# Shaping a minibinder for a Lapillicoccus protein

The target is a polyketide cyclase/dehydrase/lipid transport protein from Lapillicoccus: MRRTIEVAGPAPVGEVWERYAVVSAWRTWSPPIRHVDATAPRIAPGVTGLVRGPAGVLVTFRVDEVDEERRTWAWEVRSGPVAARLEHGVRVAEGDAGSVTTLTVDGPAAVALVYPEVARIALHRLVAA

The starting design is a 63-residue minibinder: EEEEEEEEEEELIERIARRLYDLFERVARLTKDDPALGGVFRFIRAWMSSWYEDLLLRRRRRR

Co-folded model of the target and the binder:
Amino acid sequence: MRRTIEVAGPAPVGEVWERYAVVSAWRTWSPPIRHVDATAPRIAPGVTGLVRGPAGVLVTFRVDEVDEERRTWAWEVRSGPVAARLEHGVRVAEGDAGSVTTLTVDGPAAVALVYPEVARIALHRLVAA
Amino acid sequence: EEEEEEEEEEELIERIARRLYDLFERVARLTKDDPALGGVFRFIRAWMSSWYEDLLLRRRRRR
Repeated sequence: MRRTIEVAGPAPVGEVWERYAVVSAWRTWSPPIRHVDATAPRIAPGVTGLVRGPAGVLVTFRVDEVDEERRTWAWEVRSGPVAARLEHGVRVAEGDAGSVTTLTVDGPAAVALVYPEVARIALHRLVAA
Repeated sequence: EEEEEEEEEEELIERIARRLYDLFERVARLTKDDPALGGVFRFIRAWMSSWYEDLLLRRRRRR
């Protein structure tokens, strides 16, 4: 199942992109992320790593695609029996009033139906001033 | 203005939690034999509990 959501906010696209691209910045807009170990400090094709969340949750990941000019990226994530492909982007909001970020979830129906709703919280903070 | 933004985020978190509660019940009924569902439950519970902890800490700091 494939689902896409969008969240708008006042932050400029360049700032939002850096919050996506710099791995150590992920926990600043997604506090449930406790720690991230990655093979590089910035996302790039082939980067892999491990996200440590609350309650012993572990998420492994592999970055598939990064387009710095279009401000899009895609990665595959896994936690136990659950796996999904996530696609992200950010663009200038109409009227130059900040940015709109997108998330597409491609995976099992339970993931694609539920995870986007949880993600709205983090995405709201991601595009915040 | 900072207080207004924090209140909007708190309302967002609470609204999403209620939506997940309702959505989760429906998804569990439709996919209860799916082996991925148990993993989704564990992930969502852990993640939302952490967001609620953050919310409670912010409320205490504003006293």

The binder has two helices joined by a loop. On the target, it meets a helical stretch where nonpolar A110, V114, V118 and I121 lie beside charged E117, R120 and R125. Nearby target loops and strands contribute P31, P32, R34, P54, V57 and V82.

Every structure and outcome here is computed by a predictive model, and none is measured. Each step makes one or more substitutions in the template, meaning the best binder design so far.

## Helix 2 and the target's prolines

Problem 1. What does W51H do in helix 2?

Solution. The variant is expected to bind about as well, so the template stays. Histidine keeps tryptophan's contacts with target P32, I121 and A122 but loses P31 and R125, and binder E9 loses its salt bridge to R125. A smaller ring appears sufficient.

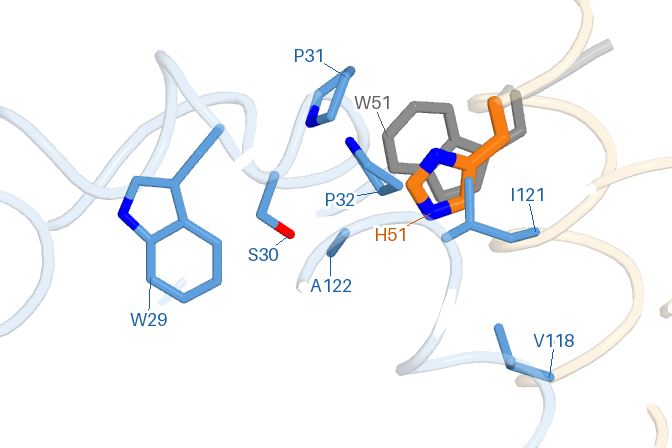
W51H is shown with the old side chain gray, the new one orange and target residues, including P31, P32 and I121, blue. Here and below, any dashes link polar atoms that lie close in one sampled model; the text follows the consensus of the predictions, so the two can differ.

Problem 2. How does the neighboring S50A fare?

Solution. It is expected to be a stronger binder and becomes the template. Alanine gives up serine's hydrogen bond to target R34 but still rests against P32 and P54. Its nonpolar character and preference for helices may outweigh the lost bond.

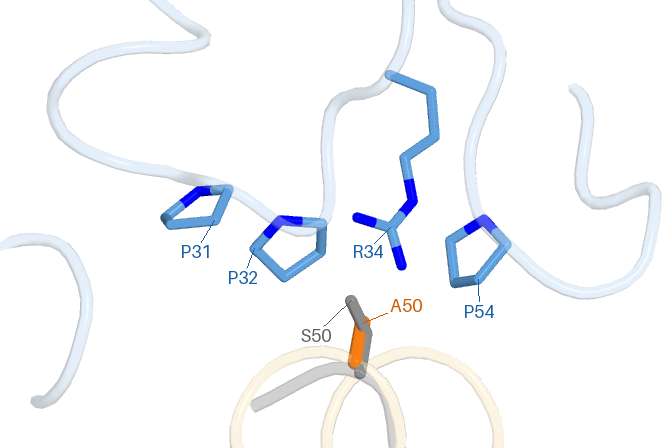
S50A appears beside target P32, R34 and P54.

## Along both helices and the connecting loop

Problem 3. What follows from T31E in the loop with A46W and R58D in helix 2?

Solution. A much weaker binder is expected, and the model cannot place it reliably. In the template, T31 meets target A109 and A110, A46 grazes P54, A55 and V57, and R58 lies near R125. Tryptophan might crowd its neighbors, but this step cannot separate the substitutions.

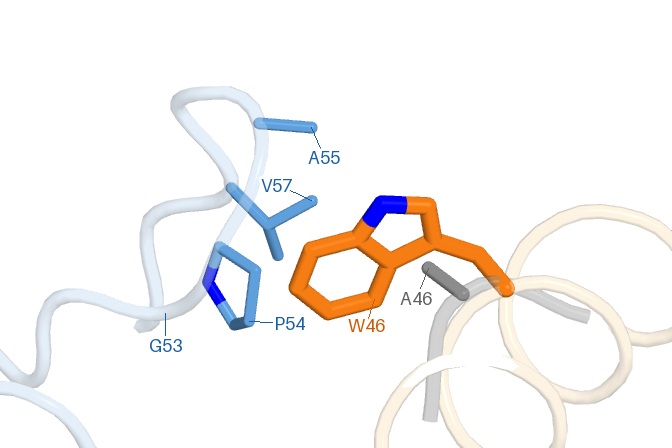
A46W is drawn with target P54, A55 and V57.

Problem 4. What happens with M48L in helix 2?

Solution. This design is expected to be a weaker binder. Methionine lies against target V118 and I121, which leucine only brushes. The shorter, branched side chain may lack the reach needed in this template.

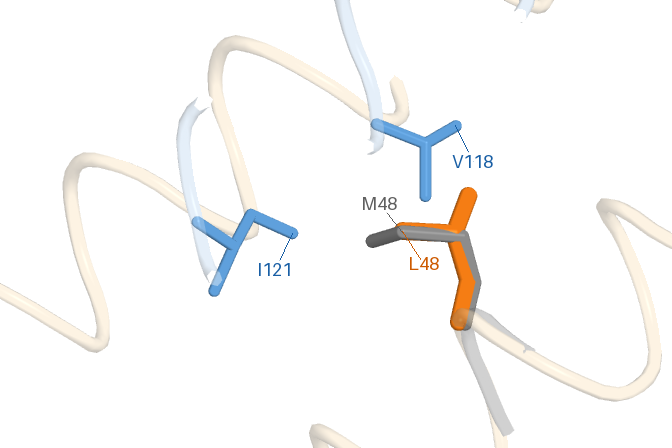
M48L is shown with target V118 and I121.

Problem 5. How do L12V and R19F in helix 1 combine with A46V in helix 2?

Solution. The result is expected to be a far weaker binder, with no dependable placement. The substitutions alter L12, which meets target H124, remove the charge that pairs with target E117, and add bulk near target P54. Any of these could contribute.

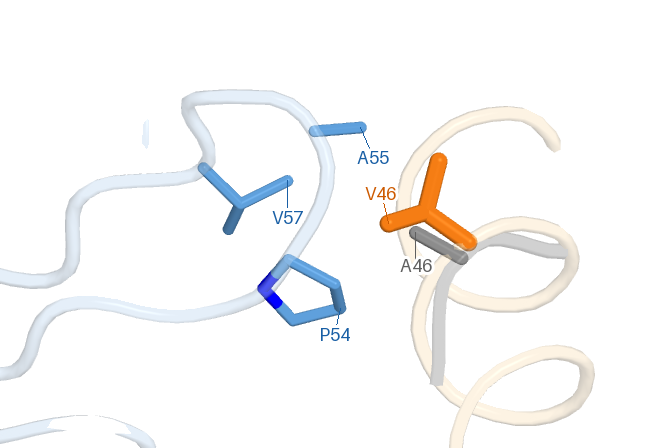
A46V appears with target P54, A55 and V57.

Problem 6. What about L12S in helix 1 with V40F in helix 2?

Solution. The pair is expected to make a weaker binder. Phenylalanine keeps valine's target partners, V82, A110, V111 and V114. Serine loses target H124, while binder I16 parts from target R120 and I121. Helix 1 may be loosening, though neither substitution is tested alone.

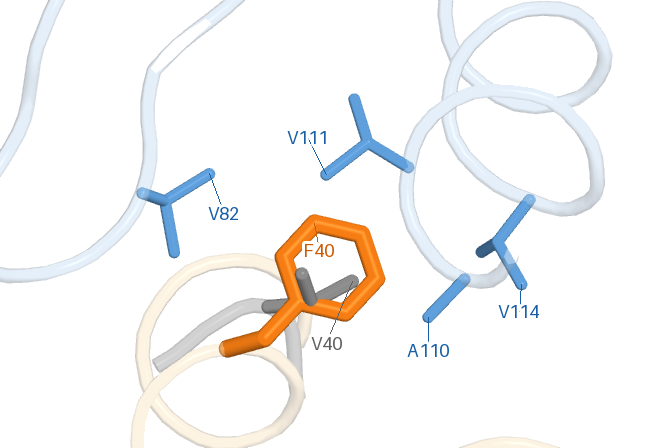
V40F is drawn among target V82, A110, V111 and V114.

Problem 7. What does R58D do by itself, late in helix 2?

Solution. It is expected to give a weaker binder. Aspartate replaces a like-charge encounter with target R125 by a salt bridge, which looks favorable. However, binder V27 and T31 lose target V114 and A109, respectively, so the local gain may come at a cost elsewhere.

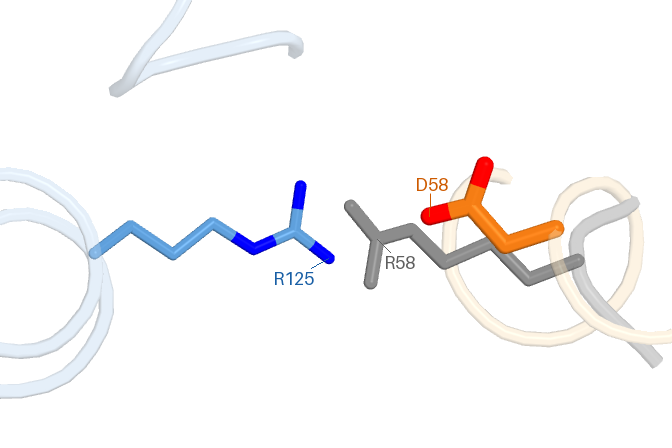
R58D is shown beside target R125.

Problem 8. How does L37F fare, early in helix 2?

Solution. Expected binding is essentially unchanged, and the template keeps leucine. Both side chains merely skim target A110, so the ring seems to find little extra surface.

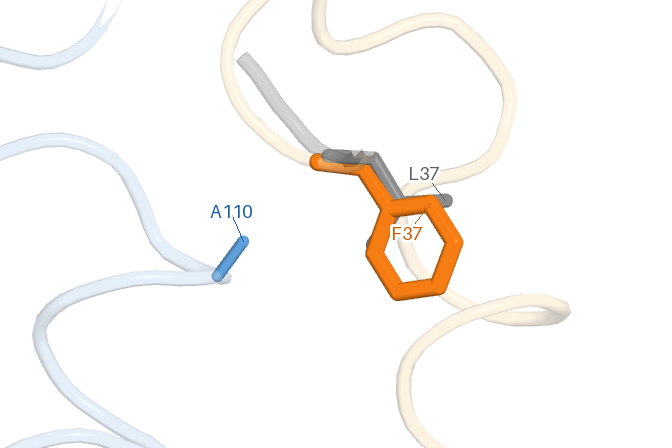
L37F appears near target A110.

Problem 9. What is the effect of R58Y in helix 2?

Solution. The variant is expected to be a much weaker binder. Tyrosine removes the positive charge near target R125, yet no reliable complex emerges. The contacts do not explain why.

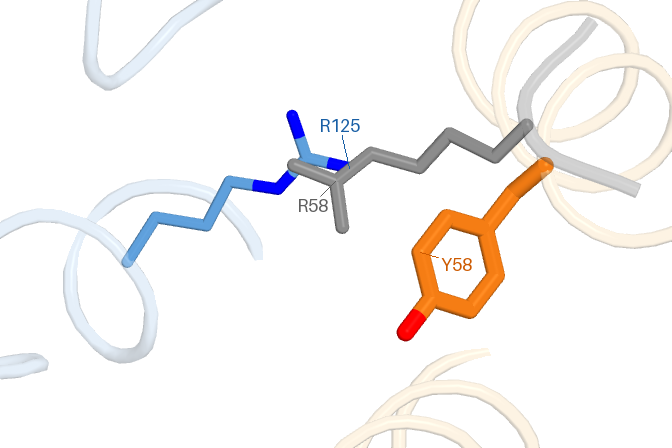
R58Y is drawn with target R125.

Problem 10. What happens when the loop substitution K32P accompanies W51H?

Solution. A stronger binder is expected, and both enter the template. Binder position 32 has no lasting target contact before or after. H51 retains target P31, P32, I121 and A122 while releasing S30 and R125. Since W51H is neutral in step 1, a loop stiffened by proline is a plausible explanation, but K32P is never tested alone.

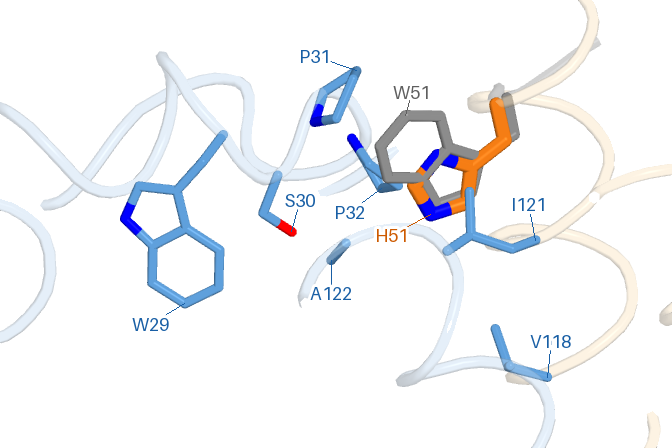
W51H appears among target P31, P32, I121 and A122.

Problem 11. How do E9F in helix 1, D34H in the loop, and L37E and I44L in helix 2 work together?

Solution. They are expected to make a far weaker binder, whose position is uncertain. In the template, E9 meets target R125, D34 and L37 graze target A110, and I44 sits against target V114, Y115 and V118. Reshaping that nonpolar contact or adding charge nearby could be costly, but the cause is unresolved.

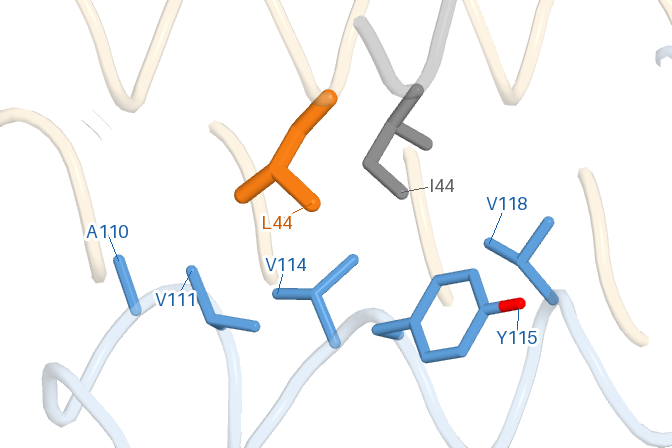
I44L is shown with target V114, Y115 and V118.

## The helix ends beside the binder's loop

Problem 12. What does V27L do, late in helix 1?

Solution. It is expected to be a stronger binder and is carried forward. Leucine keeps target A110 and loses L113, while binder L20 gains target V114. The benefit may reflect a small shift in packing or leucine's greater preference for helices.

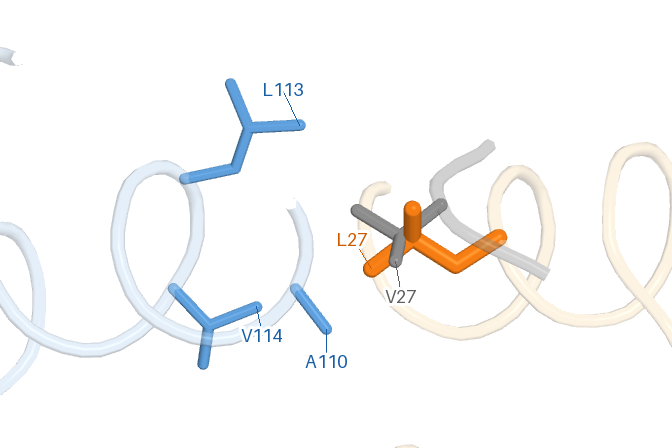
V27L is drawn with target A110, L113 and V114.

Problem 13. What follows from G39Y, early in helix 2?

Solution. The design is expected to be a stronger binder, and Y39 joins the template. Glycine has no stable contact, whereas tyrosine hydrogen-bonds to target S79 and lies along S79, G80, P81 and V82. Binder F43 also gains target V59 and S79. Tyrosine probably suits this patch by offering both a broad ring and a polar group.

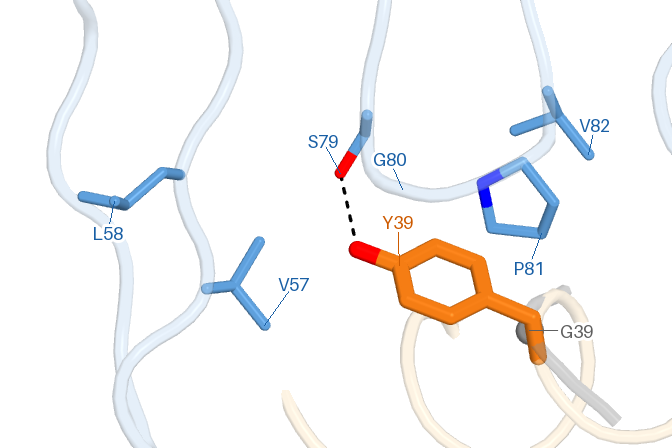
G39Y appears beside target S79, G80, P81 and V82.

## The central face and its outskirts

Problem 14. How do E6L, E8R and I16V fare together in helix 1?

Solution. They are expected to yield a stronger binder, so all are kept. Positions 6 and 8 make no steady target contact in either form. V16 preserves isoleucine's contacts with target E117 and I121, and binder L12 gains I121. These modest differences do not identify which substitution helps.

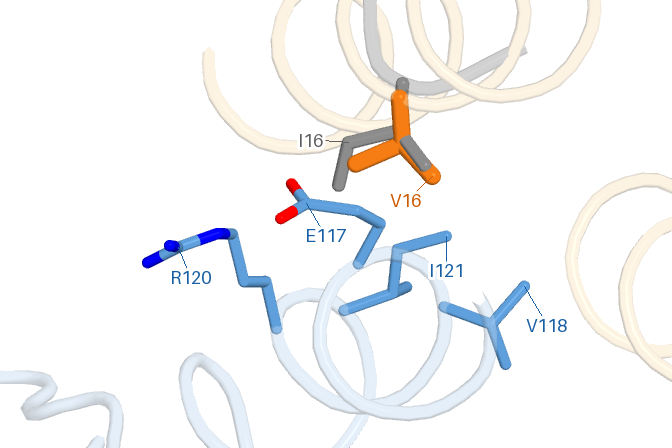
I16V is shown with target E117, R120 and I121.

Problem 15. What is the effect of L20V in helix 1?

Solution. The variant is expected to be a comparable binder, leaving the template as it is. Valine reaches target V114 just as leucine does, suggesting that a smaller nonpolar group suffices.

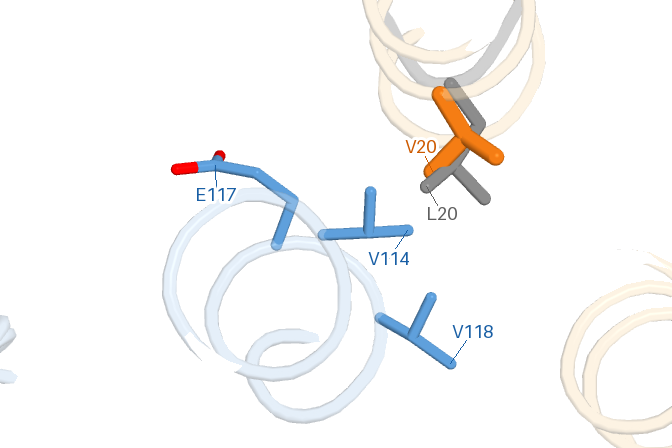
L20V is drawn with target V114, E117 and V118.

Problem 16. What about R19H with L20W in the same helix?

Solution. A weaker binder is expected. Histidine touches target E117 but lacks arginine's salt bridge. Tryptophan adds target V118 to V114, while binder F24 and V40 lose V114. The missing charge pair, crowding by the large ring, or both may be responsible.

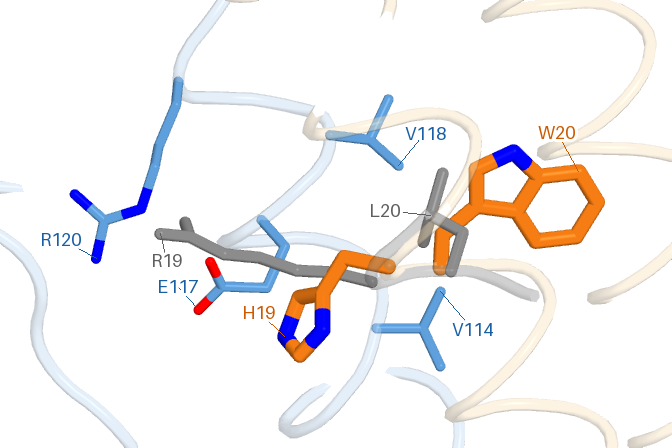
R19H and L20W appear with target V114, E117, V118 and R120.

Problem 17. What comes of E1S at the binder's tip, L20V in helix 1, and I44A and W47M in helix 2?

Solution. This combination is expected to be a stronger binder and becomes the template. Position 1 still has no steady contact, and V20 keeps target V114. A44 only brushes target V114 and V118, where isoleucine packs against both and Y115. M47 keeps target P32 and V118, trading G53, P54 and V57 for Y115. Smaller side chains may fit better together, though no single one can take the credit.

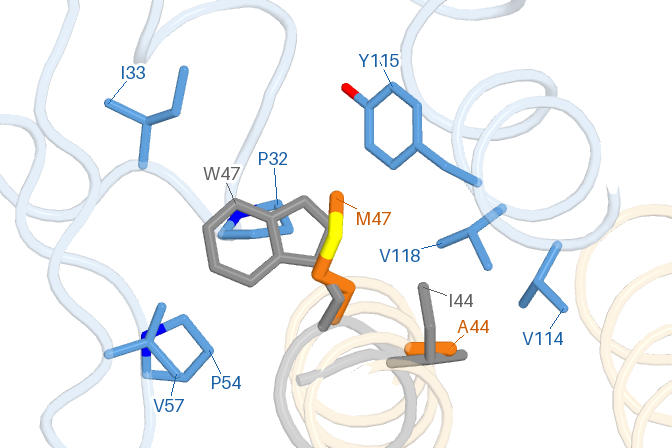
W47M and I44A are shown with target P32, V114, Y115 and V118.

Problem 18. How does M48L behave in this template?

Solution. It is expected to bind about equally well, and methionine stays. Leucine loses target V118 and just skims I121, while binder E53 gains a salt bridge to target R34. The contrast with step 4 suggests that this substitution's cost depends on its surroundings.

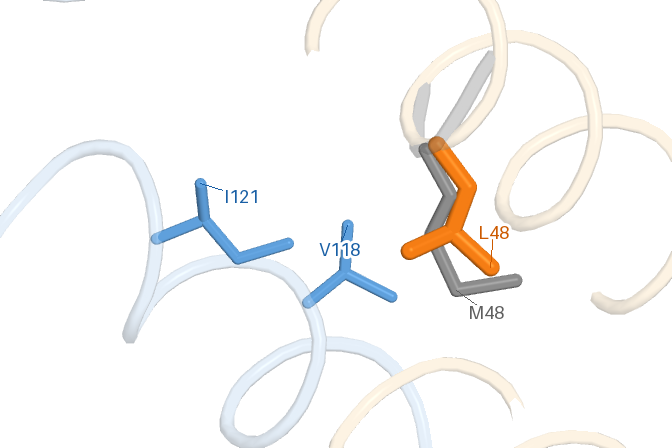
M48L appears beside target V118 and I121.

Problem 19. What does D33G do in the loop?

Solution. Neither a stronger nor a weaker binder is expected, so the template stands. Neither residue holds a target contact, and a new contact between binder L27 and target L113 brings no evident benefit.

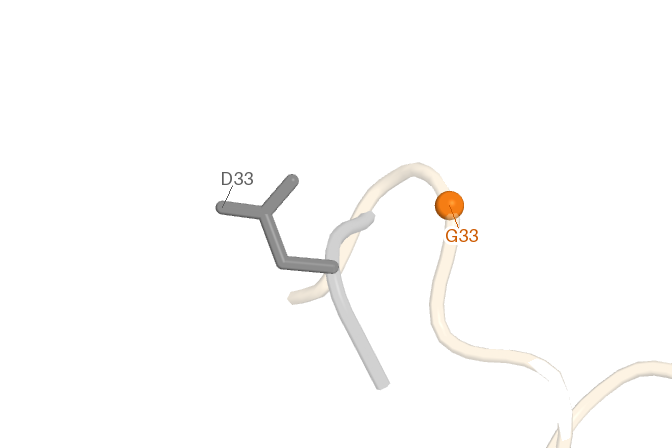
D33G is shown with no target residue close enough to draw.

## The whole interface

The best design comes from step 17 and is expected to be a much stronger binder than the start. It carries E1S, E6L, E8R, I16V, L20V, V27L, K32P, G39Y, I44A, W47M, S50A and W51H.

Its sequence is: SEEEELEREEELIERVARRVYDLFERLARLTPDDPALGYVFRFARAMMSAHYEDLLLRRRRRR

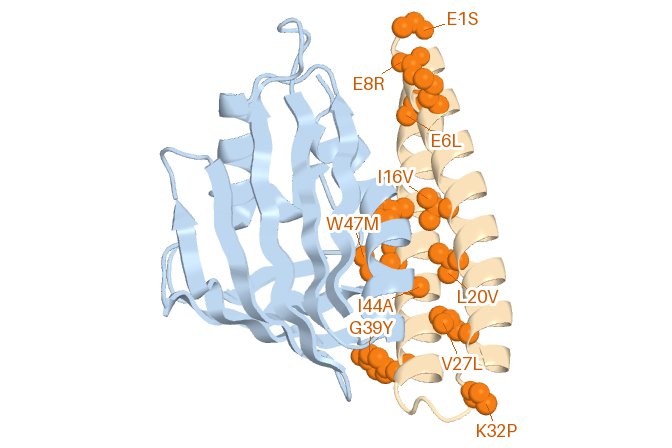
The final complex shows the target in pale blue, the binder in pale orange and side chains that differ from the start as orange spheres.

The predictions favor a nonpolar face built from moderately sized side chains. On binder helix 1, L12, I13, V16, V20 and L23 cover the target from V114 to H124, while positive R19 pairs with target E117. Leucine is preferred to valine at position 27.

On binder helix 2, they favor tyrosine at 39 against target S79 through V82, alongside aromatic F43 on target V57, V59 and Y115. Binder V40, M47 and M48 supply nonpolar packing against the target's helical stretch, and alanine is accepted at 44 in that company. Small A46 and A50 and the H51 ring suit the target's prolines, while binder D54 offers a negative charge to target R125.

The predictions argue against replacing binder R58 with aspartate or tyrosine, despite its like-charged neighbor. They also disfavor combinations that shrink L12, remove the R19 charge or enlarge A46, although those substitutions are only seen together with others.